The target is the ribonuclease P protein component from Nitrospiraceae: MSDVSSRCPPVFLKKTEDFERVKREGKRITTRFFNVVSCRSGLGNPRVGIVVGRRLGNAVVRNRGKRIFRELVRHTYQNLLQDHDIVVFPKRPALELRHQRLQEIWTTTLISQELMFSPNPSCPPCQGGEMSVKRCVK

The starting design is a minibinder of 88 residues: GYERRRRAIRRRFSEYIEEEQLEDLFDVVEESVAKGKSPRRFRRDYEDVMDGGVDDAEDDGRSPRRTRRAYLEAYPFFFSLYEDLRNQ

Computed backbone of the complex, before any changes:
Amino acid sequence: MSDVSSRCPPVFLKKTEDFERVKREGKRITTRFFNVVSCRSGLGNPRVGIVVGRRLGNAVVRNRGKRIFRELVRHTYQNLLQDHDIVVFPKRPALELRHQRLQEIWTTTLISQELMFSPNPSCPPCQGGEMSVKRCVK
Amino acid sequence: GYERRRRAIRRRFSEYIEEEQLEDLFDVVEESVAKGKSPRRFRRDYEDVMDGGVDDAEDDGRSPRRTRRAYLEAYPFFFSLYEDLRNQ
């Protein structure tokens, strides 16, 4: 909802050696919708690589997959773990999801793996009248 | 042949079109021929890859305008490949 969370533009991996290092040294996470590999970089900021292989589809489908996941990263970049490189490998089922649903799955997965900080999910913007300090303290 | 033409296109446009996108464009040529796609469908598929490449350039801090110009300049070369293979 708020675009304040996207003030820091994402940094995307481009160099082959960075992708190879992350794939070689990283911790692997497998889901129905994508695979993720991550490792510490020591560079201060998060960096994200998106790998769209021929198994995903033809060139048009691969291009669309990359655009979908770049948008996903733009929406969530501010919450990514610092000092880490994260490489995502989209799968075909992910491309059929509405963006909001894909973002929920992405966020849940990365938080559970401690690659993403939890945004303040217990304080929904449209839920008025309830001012519980316990809901907003964490 | 075809491989020589691929190398020539790659060398000419690699400054402004990333290798991944160049490979995607060659794939558009090959798939369009294999599936018998019309020139109009070939152009649409080409433009889809171009739009993605321009978006990537903007994210990466490169000029979207120069990147789009490079794709438009490259289009006749890719179309010529498509037409030549289609007629074989």
């Amino acid at each position: 909802m708020s675009d304040v969370s996207s003030r820091c533009p994402p940094v995307f991996l481009k160099k082959t050696e960075d992708f190879e290092r992350v794939k070689r040294e990283g911790k692997r996470i497998t889901t129905r919708f994508f695979n993720v590999v991550s490792c510490r970089s020591g560079l201060g900021n998060p960096r994200v690589g998106i790998v769209v292989g021929r198994r995903l589809g033809n060139a048009v489908v691969r291009n669309r997959g990359k655009r979908i996941f770049r948008e996903l990263v733009r929406h969530t970049y501010q919450n990514l773990l610092q000092d880490h490189d994260i490489v995502v490998f989209p799968k075909r089922p992910a491309l059929e999801l509405r963006h909001q649903r894909l973002q929920e799955i992405w966020t849940t997965t990365l938080i559970s793996q401690e690659l993403m900080f939890s945004p303040n999910p217990s304080c929904p913007p449209c839920q008025g009248g309830e001012m519980s300090v316990k809901r907003c303290v964490k | 042949g075809y491989e020589r033409r691929r190398r020539a296109i790659r060398r000419r446009f690699s400054e402004y079109i990333e290798e991944e996108q160049l490979e995607d464009l060659f794939d558009v040529v090959e798939e369009s021929v294999a599936k018998g796609k019309s020139p109009r469908r070939f152009r649409r598929d080409y433009e889809d890859v171009m739009d993605g490449g321009v978006d990537d350039a903007e994210d990466d801090g490169r000029s979207p305008r120069r990147t789009r110009r490079a794709y438009l300049e490259a289009y006749p070369f890719f179309f010529s490949l498509y037409e030549d293979l289609r007629n074989q």

The site on the target is rich in positive charge, supplied by K14, R54, R62, R64, K66, R67, R70 and R74. Among these lie the polar N58 and N63 and the nonpolar F12, A59 and V60. The binder meets this surface with its second and third helices, mostly through acidic side chains. All structures and binding outcomes described here come from a model that predicts structure, and none has been measured.

Each mutant carries one edit and is compared with the reference, the best design so far. The starting design is the first reference.

What does A to E at position 34 do? The alanine sits on the binder's second helix and has no consistent contact with the target.

Result: The mutant is predicted to bind more weakly, and the reference stays. The mutant cannot be placed on the target with confidence, so there are no contacts to explain the loss.

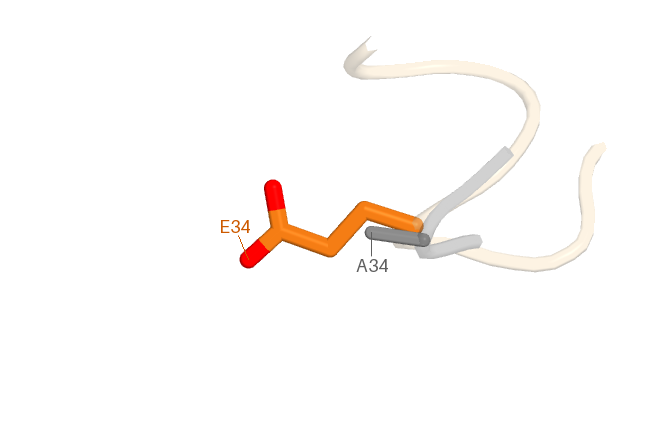
A to E at position 34, with the old side chain gray and the new one orange; target residues, blue in the close-ups, are too distant to appear here. The close-ups each come from a single predicted structure, whose polar contacts are dashed; the description keeps to bonds found in a majority of the models.

On the third helix, binder D48 has a backbone hydrogen bond with target N63. How does D to V at position 48 fare?

Result: The edit is predicted to boost binding, and this mutant becomes the reference. V48 rests against target V60, a nonpolar pairing that probably suits the spot better than a charge does. Elsewhere, binder D24 gains a hydrogen bond to target N63 and binder D51 a salt bridge to target R67, while binder E20 and D60 lose their bridges to target K66 and R70, respectively.

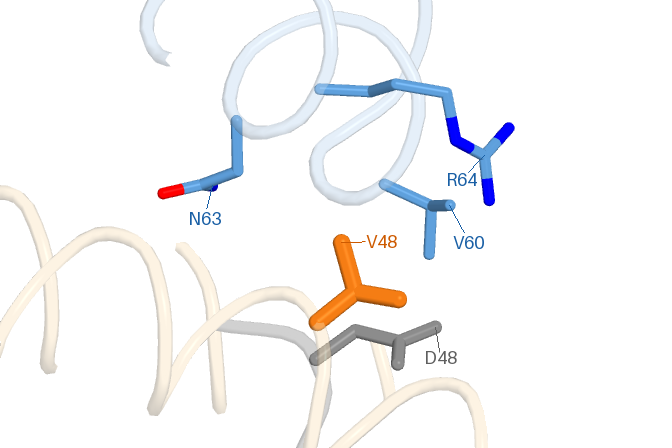
D to V at position 48, with target V60, N63 and R64.

Binder D27, on the second helix, forms salt bridges with target R54 and R62. What follows from D to E at position 27?

Result: This mutant is predicted to bind far more tightly and takes over as the reference. E27 keeps those salt bridges, lies against target A59 and accepts a hydrogen bond from its backbone. The extra methylene probably lets the carboxylate reach the backbone without leaving the arginines. Binder D55 also picks up a salt bridge to target R70.

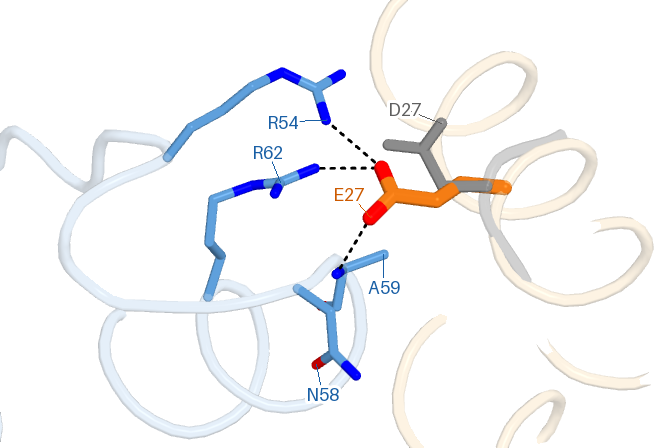
D to E at position 27, with target R54, N58, A59 and R62.

About a helical turn away, binder D24 touches target A59, pairs with the charge of R62 and hydrogen bonds to N63. What is the effect of D to K at position 24?

Result: The edit is predicted to diminish binding sharply and is not kept. No reliable arrangement of the complex emerges. A long, positive side chain beside target R62 is likely to be repelled, and it may also be too large for the space.

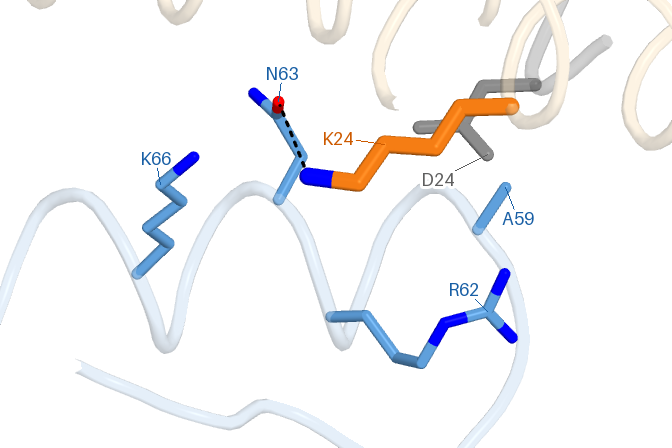
D to K at position 24, with target A59, R62, N63 and K66.

What happens with E to N at position 27, where the binder's glutamate engages target R54, R62 and A59?

Result: Much weaker binding is predicted, so E27 stays. N27 makes no lasting contact with the target, although binder V48 now touches target R64. Asparagine is shorter and neutral, and it seems to lack both the reach for the target's A59 backbone and the charge for its arginines.

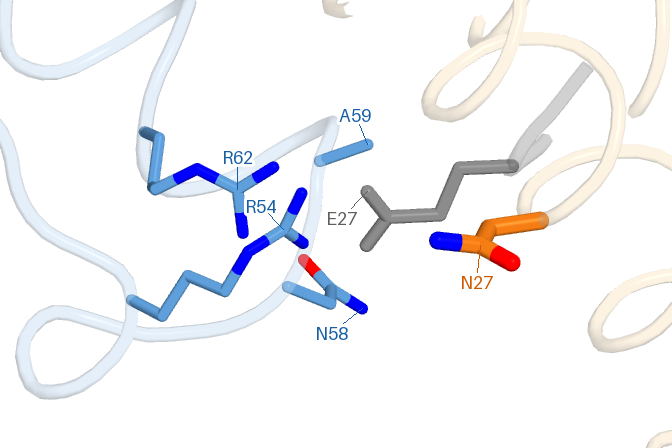
E to N at position 27, with target R54, N58, A59 and R62.

In the reference, binder D24 contacts target A59, R62 and N63. How does D to N at position 24 compare?

Result: The mutant is predicted to bind more tightly and is the new reference. N24 stays against target A59 and meets R62 with a hydrogen bond in place of the salt bridge, while binder Q21 now hydrogen bonds to target N63. Negative charge appears unnecessary here, and an amide of similar size may allow a better arrangement of hydrogen bonds.

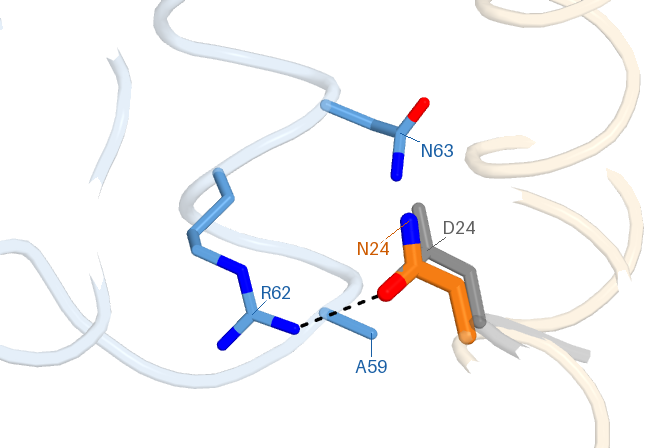
D to N at position 24, with target A59, R62 and N63.

Binder D45, on the third helix, lies against target V60. What does D to I at position 45 do?

Result: It is predicted to diminish binding greatly, and D45 is retained. I45 only grazes target V60. Binder V48 loses its hold on that valine too, and binder D51 parts from target R67. New salt bridges from binder E18 and E20 to target K14 and K66 do not compensate. The branched isoleucine may shift how the helix sits, even though a nonpolar residue looks like a natural partner for valine.

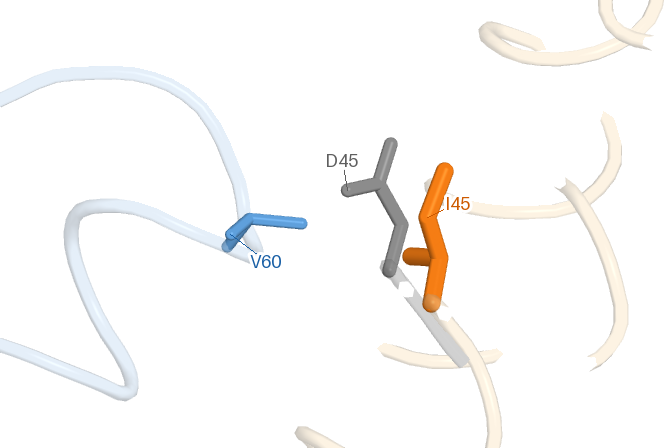
D to I at position 45, with target V60.

Binder N24 touches target A59 and hydrogen bonds to target R62. What comes of N to E at position 24?

Result: The mutant is predicted to bind far more weakly and is set aside. E24 still touches target A59 but forms no bond with R62, despite their opposite charges. Binder Q21 loses target N63, and binder D55 loses target R70. Since aspartate is tolerated here, the likelier problem is glutamate's extra length.

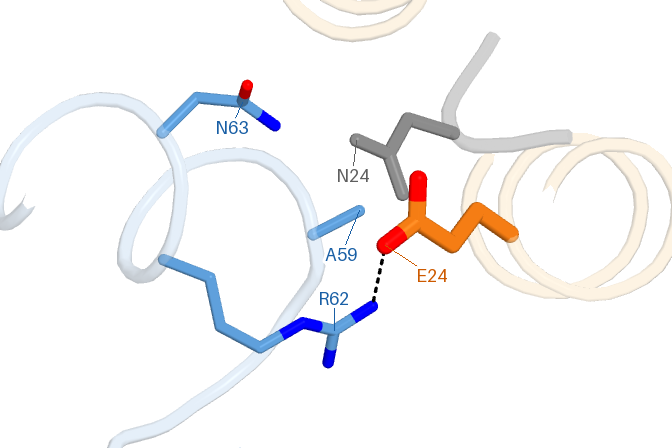
N to E at position 24, with target A59, R62 and N63.

On the third helix, binder D51 lies along target R67 and forms a salt bridge with it. How does D to Y at position 51 fare?

Result: Predicted binding is about the same, and the reference keeps D51. The tyrosine makes only glancing contact with target R67. This suggests that the salt bridge adds little, as is common for charge pairs exposed to water.

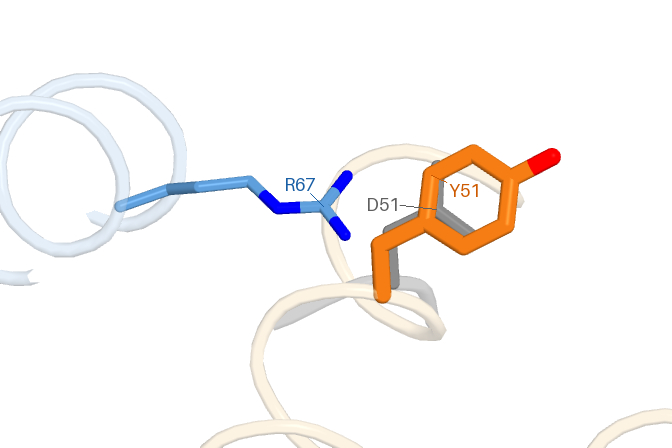
D to Y at position 51, with target R67.

Binder Q21, on the second helix, hydrogen bonds to target N63. What is the effect of Q to N at position 21?

Result: A large drop in binding is predicted, so Q21 remains. N21 offers the same amide on a shorter arm and hardly reaches target N63, which points to length as the requirement. Farther off, binder D55 lets go of target R70 and binder D59 settles against it.

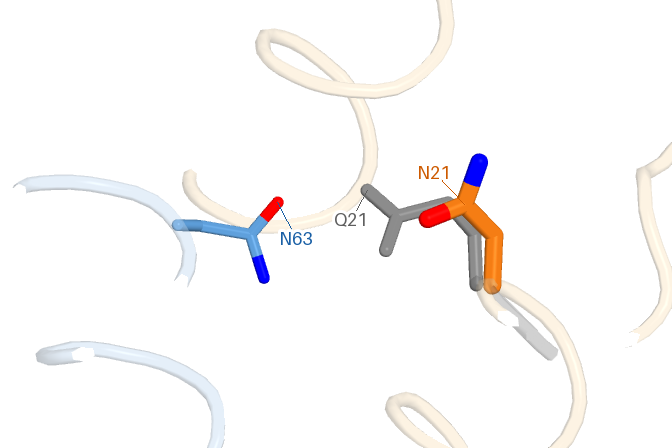
Q to N at position 21, with target N63.

Binder E27 bridges target R54 and R62 and contacts A59, including its backbone. With N24 now in the binder, what does E to D at position 27 do?

Result: The edit is predicted to diminish binding and is dropped. D27 holds the salt bridges but loses target A59 altogether. Other contacts rearrange, with binder D51 leaving target R67, for example. The comparison supports the idea that this position needs reach as well as charge.

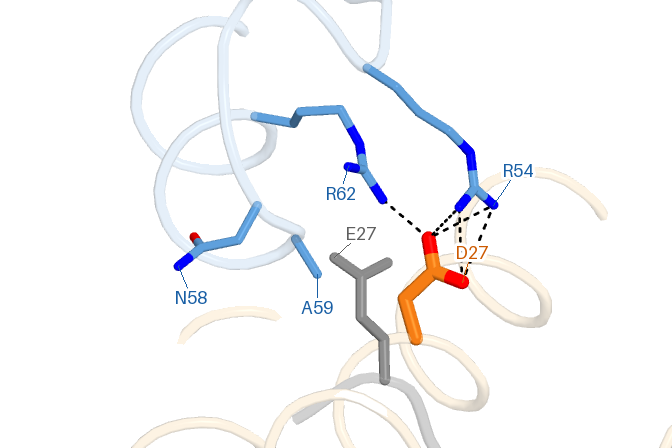
E to D at position 27, with target R54, N58, A59 and R62.

Late in the third helix, binder D59 touches target F12 and forms salt bridges with R70 and R74. What follows from D to L at position 59?

Result: Binding is predicted to be essentially unchanged, and the reference stands. L59 rests on target F12 and R70 without any salt bridge, and binder D55 loses its link to R70. Nonpolar contact may roughly repay the lost charge pairing.

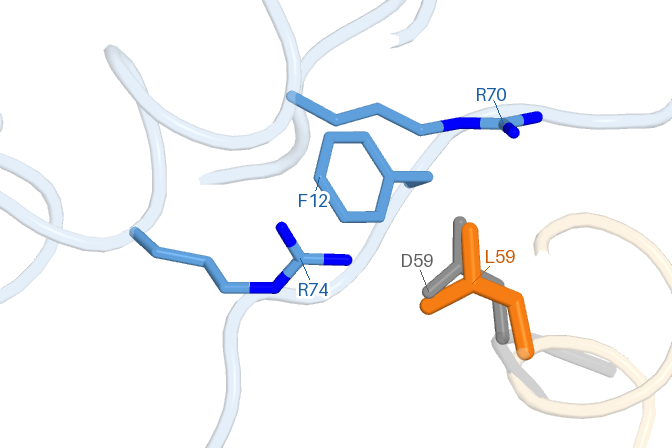
D to L at position 59, with target F12, R70 and R74.

What happens with Q to S at position 21, where the binder's glutamine hydrogen bonds to target N63?

Result: This mutant is predicted to bind more weakly and is not carried forward. S21 has no stable partner on the target and, like asparagine, is probably too short. Binder E18 and E20 gain salt bridges to target K14 and K66, while binder D51 loses target R67. The contacts do not settle why serine costs less than asparagine.

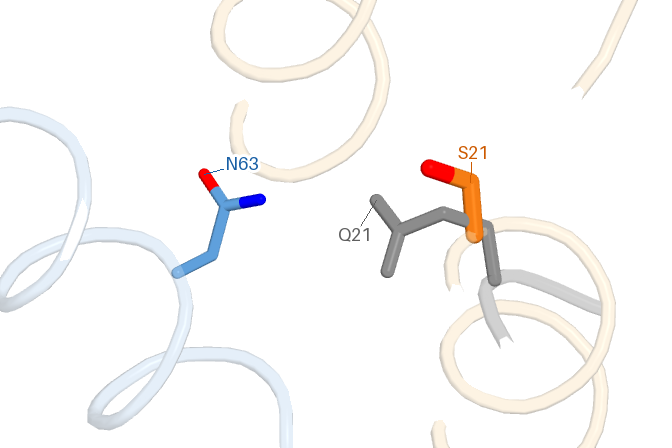
Q to S at position 21, with target N63.

Binder V28, on the second helix, only brushes target A59 and V60. How does V to E at position 28 compare?

Result: Weaker binding is predicted, and V28 is kept. E28 just skims target V60, and its binder neighbor E27 no longer lies against target A59. A carboxylate is probably a poor match for this nonpolar patch, where it finds no charged partner.

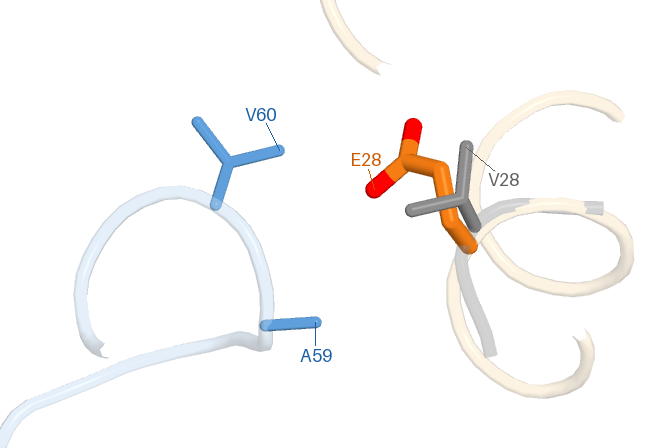
V to E at position 28, with target A59 and V60.

Binder N24 sits against target A59 with a hydrogen bond to target R62. What does N to Q at position 24 do?

Result: The edit is predicted to diminish binding steeply, leaving the reference in place. Q24 keeps target A59, but its hydrogen bond moves from R62 to N63, and binder Q21 and V49 lose their contacts with N63. The longer amide seems to displace its neighbors. With glutamate and lysine also faring badly, length looks like the shared problem at this position, whatever the charge.

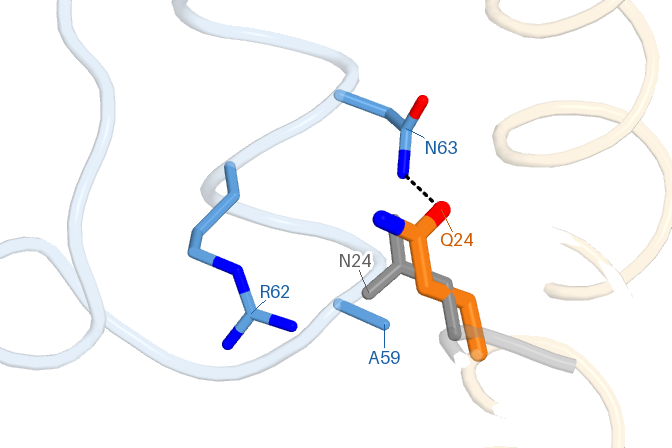
N to Q at position 24, with target A59, R62 and N63.

Binder D59 contacts target F12 and pairs with the charges of R70 and R74. What comes of D to W at position 59?

Result: The mutant is predicted to bind more weakly, so D59 stays. W59 spreads over target P10, F12, R70 and R74, but the aspartate's salt bridges are gone, as is the one from binder D55 to target R70. Leucine gives up the same bridges at no evident cost, so tryptophan's bulk may be what tips the balance.

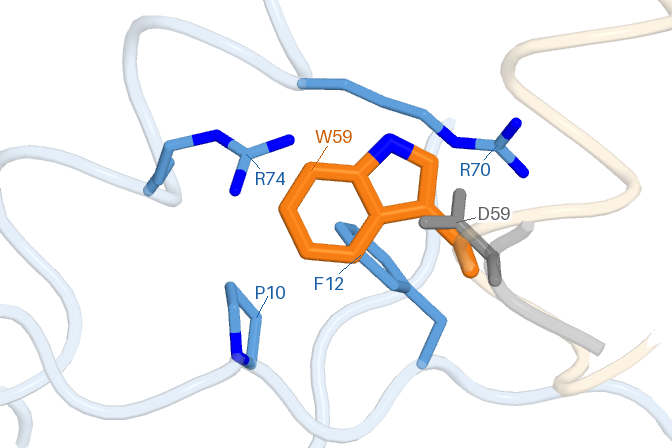
D to W at position 59, with target P10, F12, R70 and R74.

The best design overall combines D to V at position 48, D to E at position 27 and D to N at position 24. It is predicted to bind far more tightly than the starting design, and its interface is modelled with confidence.

Its sequence is: GYERRRRAIRRRFSEYIEEEQLENLFEVVEESVAKGKSPRRFRRDYEVVMDGGVDDAEDDGRSPRRTRRAYLEAYPFFFSLYEDLRNQ

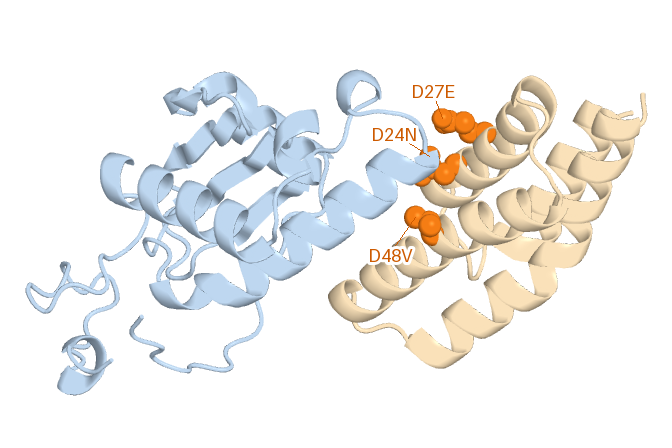
The whole final complex, with the target pale blue, the binder pale orange and the side chains that differ from the start as orange spheres.

For this target, the predictions favor a largely acidic binding face with closely matched side-chain lengths. On the binder's second helix, position 27 does best with glutamate, which reaches target R54, R62 and the backbone of A59. Position 24 calls for a short polar residue, preferably asparagine, and position 21 for a glutamine long enough to meet target N63. Binder E31 adds a hydrogen bond to target N58, though no mutant tests it.

On the third helix, the predictions favor valine over aspartate at position 48 but aspartate over isoleucine at position 45, although both face target V60. Binder D55, D56 and D60 pair with the target's K14, K66, R67 and R70, with their individual importance untested. Position 51 tolerates tyrosine and position 59 leucine, so not every salt bridge appears essential. The choices to avoid are long side chains at position 24, shorter ones at 21 and 27, glutamate at 28 or 34, isoleucine at 45 and tryptophan at 59.